# Redesigning an antibody against a DUF1553 protein

The target was a DUF1553 domain-containing protein from Planctomycetota: MNSPVMASAINGNRPFTAIGKILHEQPDDREAASMLYLRTLARHPTDRELNLCLDHVKEVGNRNDAFEDIFWSLLNSTEFIHRK

The starting antibody Fv, with its heavy (HC) and light (LC) chains each numbered sequentially: VH: QVQLVQSGAEVKKPGASVKVSCKASGYTFTEGEMHWVRQAPGQGLEWMGTIILNNGFTNYAQKFQGRVSMTRDTSTSTVYMELSSLRYEDTAVYYCARNKLTYIGGLPNLGSVGLEYWGQGTLVTVSS VL: QSVLTQPASVSGSPGQSITISCTGTSSDVRRLRYVSWYQQHPGKAPKLMIYEVSKRPSGVSSRFSGSKSGNTASLTISGLQAEDEADYYCFSKGKYMTFVFGGGTKLTVL

Predicted complex (target, then binder):
């Protein structure tokens, strides 16, 4: 997941192409959040984590922006750092 | 106390490359992100890119994509920014800056872009 | 170049309050998420004054405050002092974890 290929995919005309595909395929915000967790931490979010994600989506008011924030949070999480 | 110390001023010819270093001390190096920001003479601040310090992932401003490379060396607590194919317009002071890392609810606070600590700046002059 | 518009200059007298605006001009920054403000004196590196719209880092005077309304963020400096004369930049998150500075505002204290 944390390869240079993933990082470089956020430049040009379709940055975050992987996130864009997930959001397109998962119109339900719960399922989109779960997929992001699976793709980064290899596990489902807990109910608490899921609720935090949904609260963020509501607060931001733009789905793509909110899920970009969530993806960035997962990449910087203590759990992601430890899985390296 | 957190410090960011950058390498010295450089003079380069058009078409060359420059690699500026930024050595960090006074905190756990692998936490958070390092940003690079430049300022041409008499001009405003311009964001160039970010590197995540724990894994080396990078995200560059589109203007610099293909010409900029940011790396880090955790063994020396140093971040590098390399800019290639230099032009006269690349004459500027180049800064490294560390974002303030905050947490909400056990997760990093997303997009907390307080650039709290700044290096002293490195003047890069591109001339014939 | 910058999608964050700031006035080129503002001025005020000692003891007064002034406000510097920062307006998002594209959908990528129109909501002004995680705005921060920087003070820069000539020949020096920028100094963080406000982060996350309205928070002050340790050591920054309470005379500096930040706010946001709609697509405009504001830095307010109360009790204006001569040393406040500097350039001020807003900085915000853009699309896809990119970031952008406003064009900068020169504050003159008269």
């Amino acid at each position: 997941m944390n390869s240079p290929v993933m990082a470089s995919a956020i430049n040009g005309n379709r940055p975050f192409t992987a996130i864009g595909k997930i959001l397109h395929e998962q119109p339900d915000d719960r399922e989109a959040a779960s997929m992001l967790y699976l793709r980064t931490l290899a596990r489902h979010p807990t109910d608490r984590e899921l609720n935090l994600c949904l609260d963020h989506v509501k607060e931001v008011g733009n789905r793509n922006d909110a899920f970009e924030d969530i993806f960035w949070s997962l990449l910087n999480s203590t759990e992601f750092i430890h899985r390296k | 106390q957190v410090q960011l110390v950058q390498s010295g001023a450089e003079v380069k010819k058009p078409g060359a490359s420059v690699k500026v270093s930024c050595k960090a001390s006074g905190y756990t190096f692998t936490e958070g992100e390092m940003h690079w920001v430049r300022q041409a003479p008499g001009q405003g601040l311009e964001w160039m890119g970010t590197i995540i310090l724990n894994n080396g992932f990078t995200n560059y401003a589109q203007k610099f994509q293909g010409r900029v490379s940011m790396t880090r060396d955790t063994s020396t607590s140093t971040v590098y920014m390399e800019l290639s194919s230099l032009r006269y317009e690349d004459t500027a002071v180049y800064y490294c800056a560390r974002n303030k890392l905050t947490y909400i609810g056990g997760l990093p606070n997303l997009g907390s872009v307080g650039l709290e600590y700044w290096g002293q700046g490195t003047l890069v002059t591109v001339s014939s | 170049q910058s999608v964050l518009t700031q006035p080129a200059s503002v001025s005020g007298s000692p003891g007064q309050s002034i406000t510097i605006s920062c307006t998002g001009t594209s959908s990528d920054v129109r909501r002004l998420r995680y705005v921060s403000w920087y003070q820069q004196h000539p020949g020096k590196a920028p100094k963080l004054m406000i982060y996350e719209v309205s928070k002050r880092p340790s050591g920054v005077s309470s005379r500096f405050s930040g706010s946001k309304s709609g697509n405009t963020a504001s830095l307010t400096i109360s009790g204006l002092q001569a040393e406040d004369e500097a350039d001020y930049y807003c900085f915000s998150k853009g699309k896809y974890m990119t970031f952008v500075f406003g064009g900068g505002t020169k504050l003159t204290v008269l």

All structures and outcomes here came from computed predictions, not measurements.

## HC Phe57→Tyr + LC Lys93→Tyr

HC Phe57 rested against target Ser3 and Ala7, while LC Lys93 formed a salt bridge with target Asp69. With two new tyrosines, the antibody was predicted to bind less readily, and the starting design remained the current lead. The variant had no reliable placement. Losing the charge pair may have hurt, as may the added hydroxyl at HC 57.

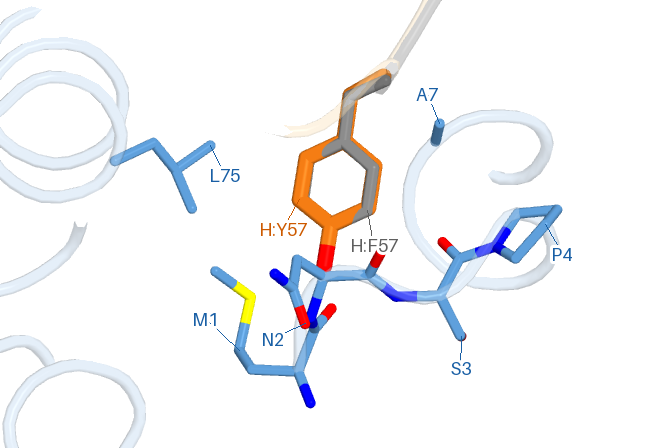
HC Phe57→Tyr on the earlier pose near target Ser3 and Ala7, with the old side chain gray, the new orange and target residues blue. In every panel, a dashed line is a polar contact in that particular model; the discussion ignores those that don't recur across predictions.

## HC Asn109→Gly + LC Met97→Arg

HC Asn109 had no steady contact, and LC Met97 lay against target Trp72. These replacements produced a gain in predicted binding and were carried forward.

LC Arg97 met target Phe16 and Trp72, while HC Gly109 grazed the latter. The antibody shifted, gaining contacts with target Ile10, Leu52 and Leu75 but losing the salt bridge from LC Arg33 to target Asp69. Arginine's flat, charged tip suits aromatic rings, although glycine's flexibility could also have helped.

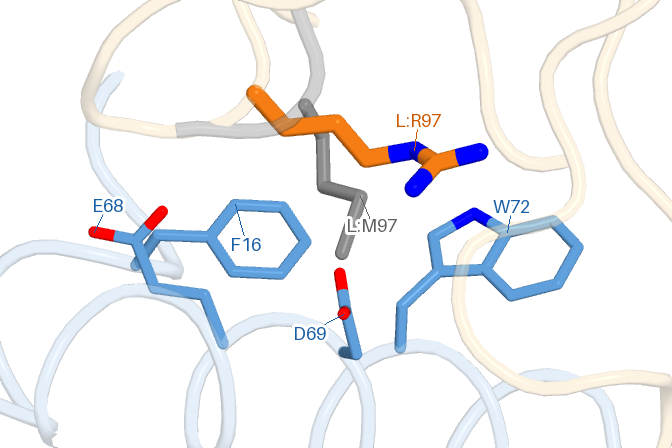
LC Met97→Arg with target Phe16, Glu68, Asp69 and Trp72.

## LC Arg31→Tyr + LC Arg97→Phe

LC Arg31 formed salt bridges with target Asp65 and Glu68, and LC Arg97 touched target Phe16 and Trp72. Given two aromatic replacements, the current lead was expected to bind worse. No dependable pose emerged, perhaps because the light chain lost positive charge beside an acidic surface.

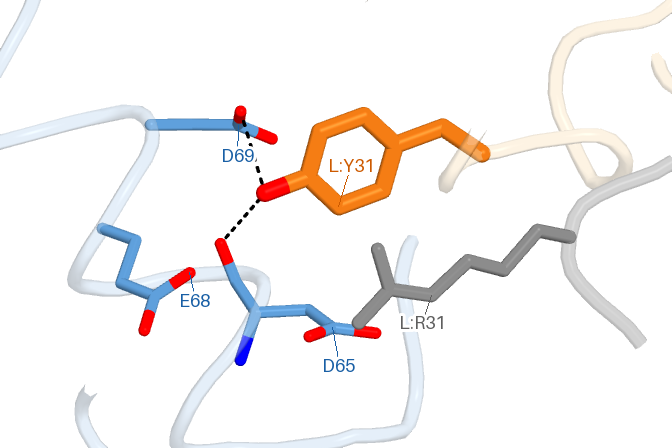
LC Arg31→Tyr with target Asp65, Glu68 and Asp69.

## HC Gly32→Ser + HC Ser112→Pro

HC Gly32 brushed target Asn76, and HC Ser112 sat against target Trp72. The modelled outcome was a decline in binding. The new contacts were uncertain, but serine may have crowded CDR-H1, or proline may have constrained CDR-H3.

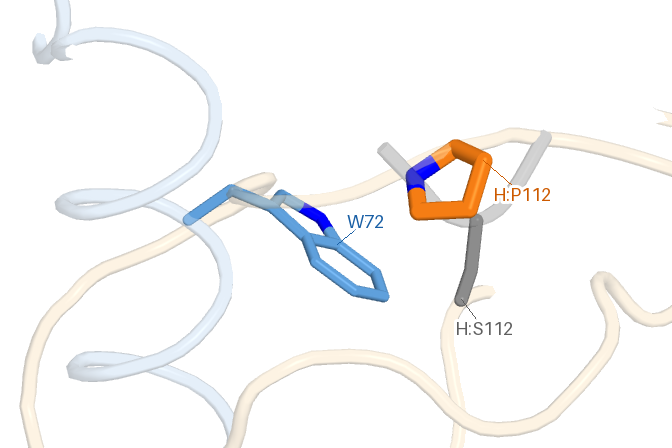
HC Ser112→Pro on the earlier pose, beside target Trp72.

## HC Gly32→Thr + HC Glu33→Gln

HC Gly32 skimmed target Asn76, while HC Glu33 leaned on target Trp72 and hydrogen-bonded to it. Grafting this pair onto the current lead loosened its predicted grip. The pose was unresolved. Glutamine can still hydrogen-bond, so threonine's branched bulk was a plausible cause, though the two were not separated.

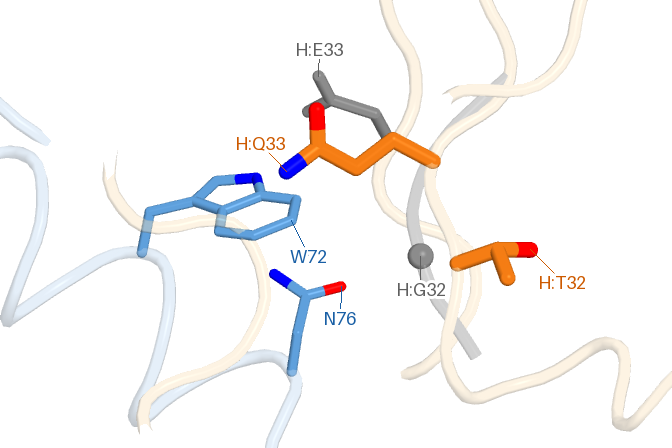
HC Gly32→Thr + HC Glu33→Gln on the earlier pose, with target Trp72 and Asn76.

## HC Phe57→Lys + HC Leu110→Asp

HC Phe57 contacted target Ile10, and HC Leu110 nestled against target His56 and Asp69. Putting charges at both positions greatly weakened predicted binding. No convincing complex formed. Hydrophobic packing was probably lost, and the aspartate may have repelled target Asp69.

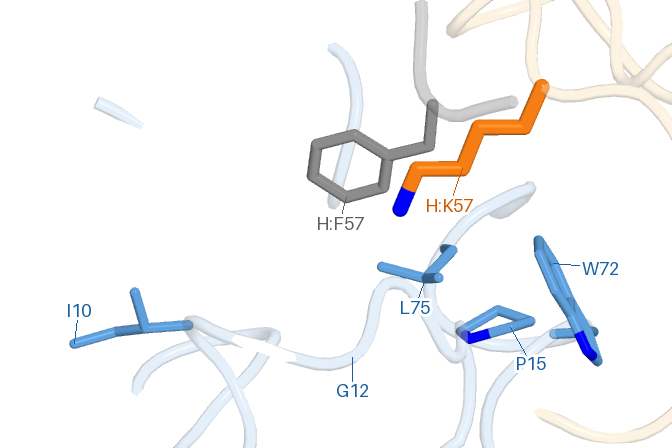
HC Phe57→Lys with target Ile10, Pro15, Trp72 and Leu75.

## HC Gly114→Thr + LC Phe99→Leu

Neither HC Gly114 nor LC Phe99 touched the target consistently. With both replaced, the antibody was predicted to bind more readily and became the current lead.

The new residues made no steady contact either, suggesting an indirect effect on loop positions. HC Thr50 and HC Ile52 gained packing against target Trp72, and HC Glu33 added a hydrogen bond to target Asn76. Meanwhile, HC Asn54 and HC Ile104 lost contacts.

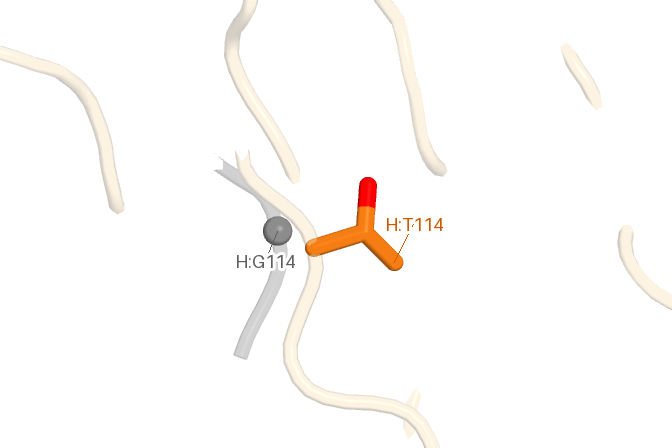
HC Gly114→Thr, with no target residue close enough to draw.

## HC Glu33→Asn + HC Ser112→Pro

HC Glu33 hydrogen-bonded to target Trp72 and Asn76, whereas HC Ser112 no longer had a steady partner. Introduced into the current lead, the pair produced a large loss in computed binding. The variant could not be placed reliably. Both variants with proline at HC 112 had now fared poorly, hinting at backbone strain without isolating it.

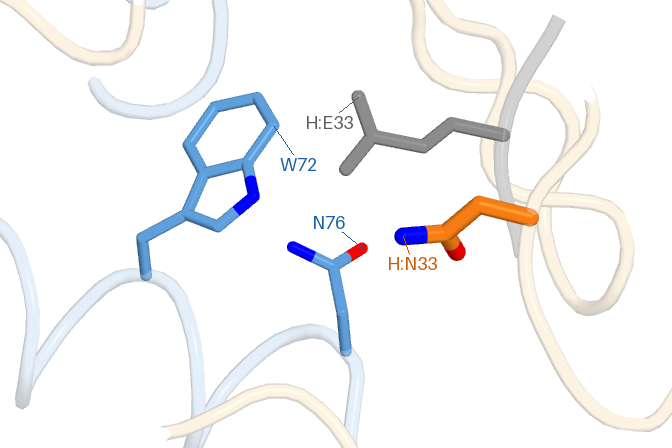
HC Glu33→Asn with target Trp72 and Asn76.

## HC Gly32→Leu + HC Gly56→Leu

HC Gly32 just reached target Asn76, and HC Gly56 lacked a stable contact. Given two leucines, the antibody was expected to bind far worse. Its pose was uncertain. Glycine permits tight turns and close packing, either of which leucine could have disrupted.

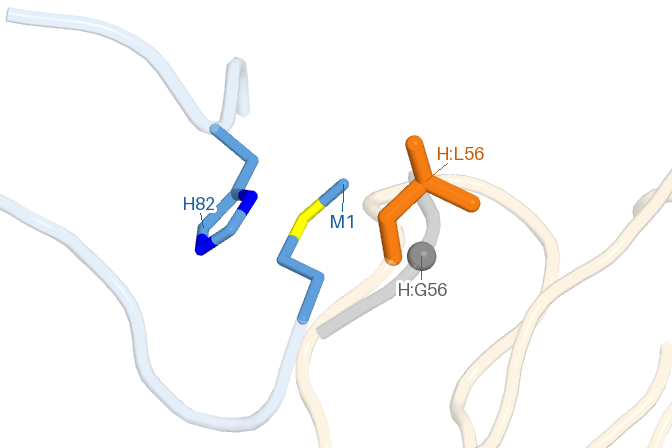
HC Gly56→Leu on the earlier pose, near target Met1 and His82.

## HC Thr50→Asn + LC Arg31→Asp

HC Thr50 touched target Trp72, and LC Arg31 paired with target Asp65 and Glu68. The predicted result was a steep decline in binding. No clear pose was found. Reversing the charge probably turned attraction into repulsion, and asparagine may have packed less well against the tryptophan.

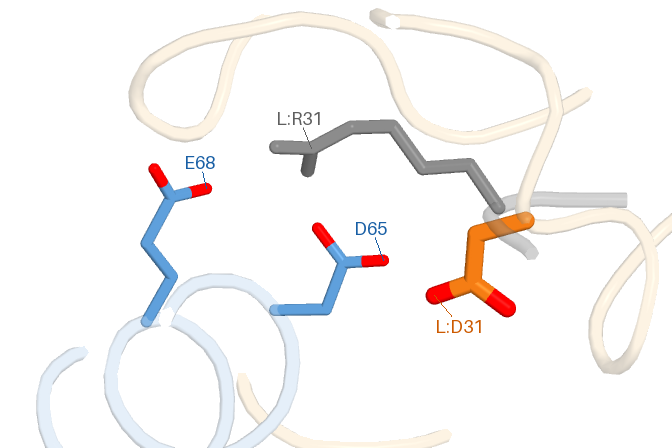
LC Arg31→Asp on the earlier pose, with target Asp65 and Glu68.

## HC Phe57→Leu + HC Gly111→Asp

HC Phe57 sat among target Pro15, Trp72, Leu75 and His82, while HC Gly111 grazed target Asp69. These replacements greatly loosened the current lead's modelled grip.

The antibody moved, leaving only faint contacts from HC Leu57 to target Asn76 and from HC Asp111 to target Arg48 and Leu52. Leucine may have been too small to stand in for the ring, or target Asp69 may have pushed the new aspartate away.

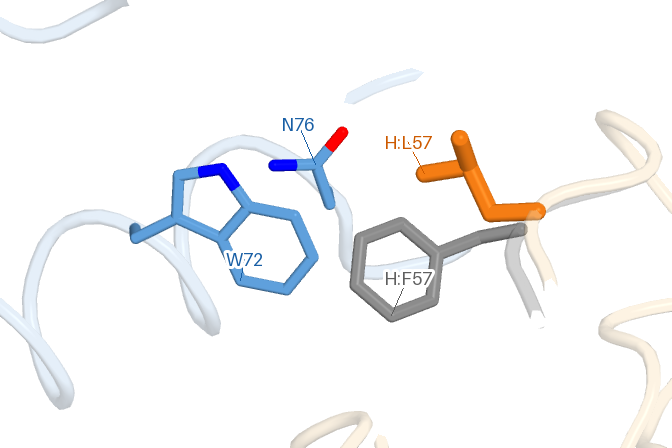
HC Phe57→Leu near target Trp72 and Asn76, with the old binder laid onto the new pose.

## LC Arg31→Lys + LC Arg97→Pro

LC Arg31 bridged target Asp65 and Glu68, and LC Arg97 lay against target Phe16 and Trp72. Replacing both sharply weakened predicted binding. The contacts could not be established. Lysine kept the charge, making proline's short, rigid ring the likelier problem, though arginine's shape may also have mattered at LC 31.

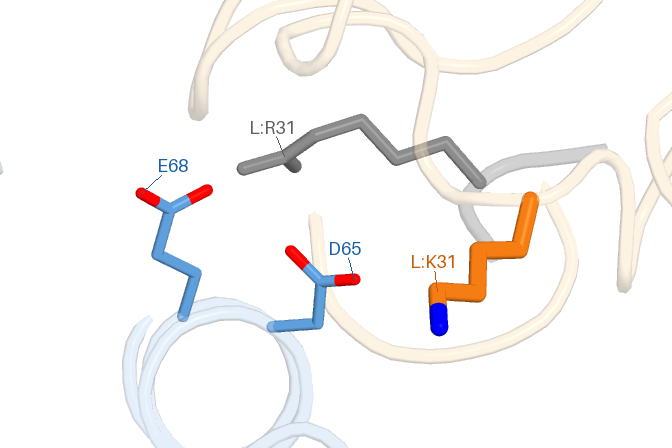
LC Arg31→Lys on the earlier pose, with target Asp65 and Glu68.

## HC Gly32→Ile + HC Leu107→Pro

HC Gly32 lightly touched target Asn76, and HC Leu107 made a hydrophobic contact with target Leu52. This variant was predicted to bind much less readily. It had no trustworthy pose. Proline may have distorted CDR-H3, and every variant enlarging HC Gly32 had lost ground, although always alongside another replacement.

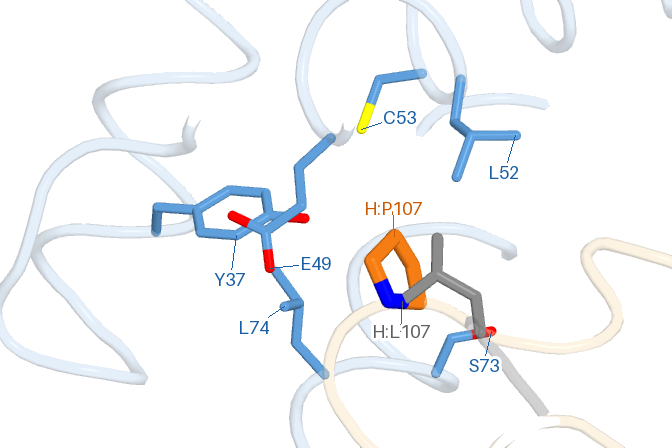
HC Leu107→Pro with target Tyr37, Glu49, Leu52, Cys53, Ser73 and Leu74.

## HC Glu33→Asn + HC Asn99→Glu

HC Glu33 hydrogen-bonded to target Trp72 and Asn76, while HC Asn99 had no regular contact. Together, the replacements produced a large gain in predicted binding and were carried forward.

HC Asn33 kept only the bond to target Asn76, and HC Glu99 made no steady contact, so the contacts did not explain the gain. The same asparagine had fared badly alongside HC Ser112→Pro, showing that the accompanying replacement mattered.

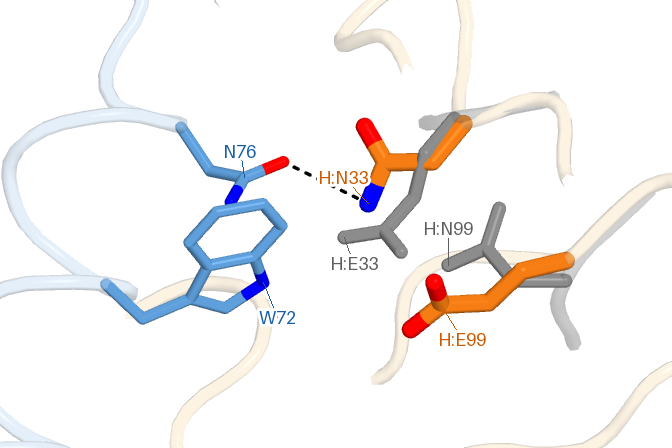
HC Glu33→Asn + HC Asn99→Glu with target Trp72 and Asn76.

## HC Asn33→Glu + LC Tyr96→Gly

HC Asn33 hydrogen-bonded to target Asn76. LC Tyr96 rested on target Phe16 and made a backbone hydrogen bond to target Glu68. With these replacements, the current lead was expected to bind far worse.

In a shifted pose, HC Glu33 bonded to target Trp72 and Asn76, but LC Gly96 merely brushed target Asp65 and Glu68. Losing the aromatic packing plausibly hurt, as might having glutamates at both HC 33 and HC 99.

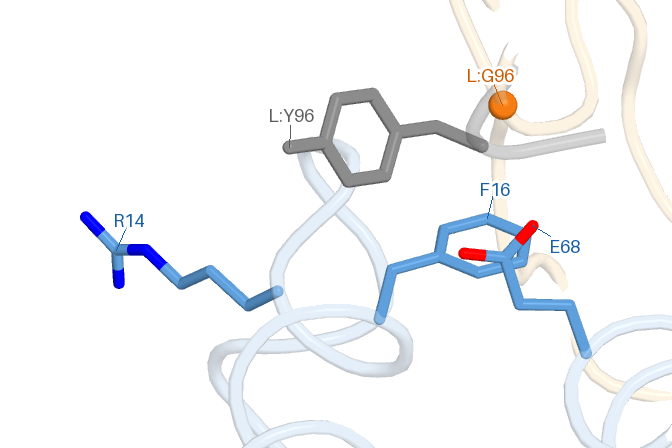
LC Tyr96→Gly with target Arg14, Phe16 and Glu68.

## HC Ile104→Pro + LC Tyr96→Arg

HC Ile104 skimmed target Leu52, and LC Tyr96 engaged target Phe16 and Glu68. The computed outcome was a large decline in binding.

The antibody repositioned, with HC Pro104 against target Glu79 and LC Arg96 scarcely reaching target Asp65 and Glu68. CDR-H2 lost contacts with target Leu75 and His82. Positive charge apparently could not substitute for the tyrosine ring, though proline may have shared the blame.

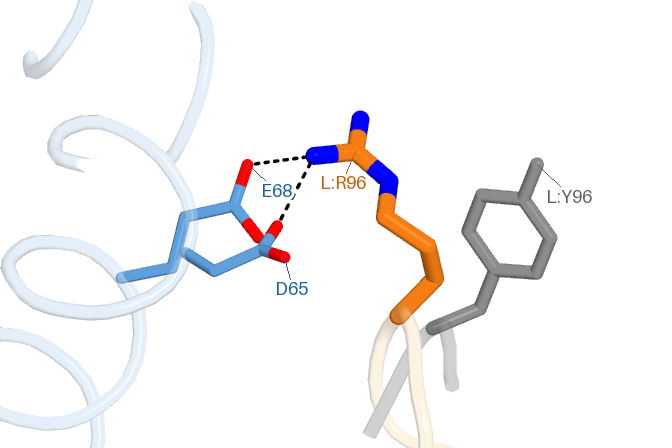
LC Tyr96→Arg near target Asp65 and Glu68, with the old binder laid onto the new pose.

## What this target wants from a binder

The best design carried HC Glu33→Asn + HC Asn99→Glu + HC Asn109→Gly + HC Gly114→Thr + LC Met97→Arg + LC Phe99→Leu, and was predicted to bind far better than the start.

Its sequence: VH: QVQLVQSGAEVKKPGASVKVSCKASGYTFTEGNMHWVRQAPGQGLEWMGTIILNNGFTNYAQKFQGRVSMTRDTSTSTVYMELSSLRYEDTAVYYCAREKLTYIGGLPGLGSVTLEYWGQGTLVTVSS VL: QSVLTQPASVSGSPGQSITISCTGTSSDVRRLRYVSWYQQHPGKAPKLMIYEVSKRPSGVSSRFSGSKSGNTASLTISGLQAEDEADYYCFSKGKYRTLVFGGGTKLTVL

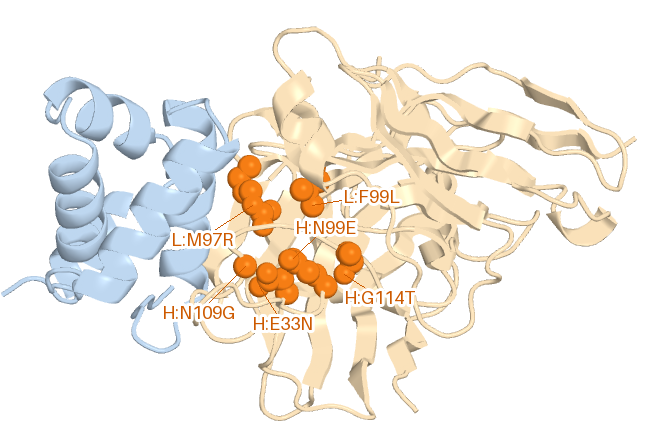
The final complex, with the target pale blue, the binder pale orange and the changed side chains as orange spheres.

The predictions favored positive side chains facing the target's acidic patch: LC Arg30 and LC Arg31 at Asp65, LC Arg33 at Glu59, and LC Lys93 at Asp69. They also favored broad, flat side chains for packing, with LC Tyr96 and LC Arg97 against target Phe16, and HC Phe57 against target Pro15, Leu75 and His82.

Target Trp72 was flanked by HC Thr50, HC Ile52, HC Asn59 and LC Arg97. Hydrophobic HC Leu107 and HC Leu110 covered target Leu52 and His56, respectively, while polar HC Asn33 and HC Asn55 hydrogen-bonded to target Asn76 and the Leu75 backbone.

The predictions disfavored acidic residues near the acidic patch, losing the rings at HC 57 or LC 96, enlarging HC Gly32, and adding prolines to either CDR3 loop. Because replacements came in pairs, these remain inferences. Each improvement included a position without steady target contact, so the residues supporting the loops also deserve attention.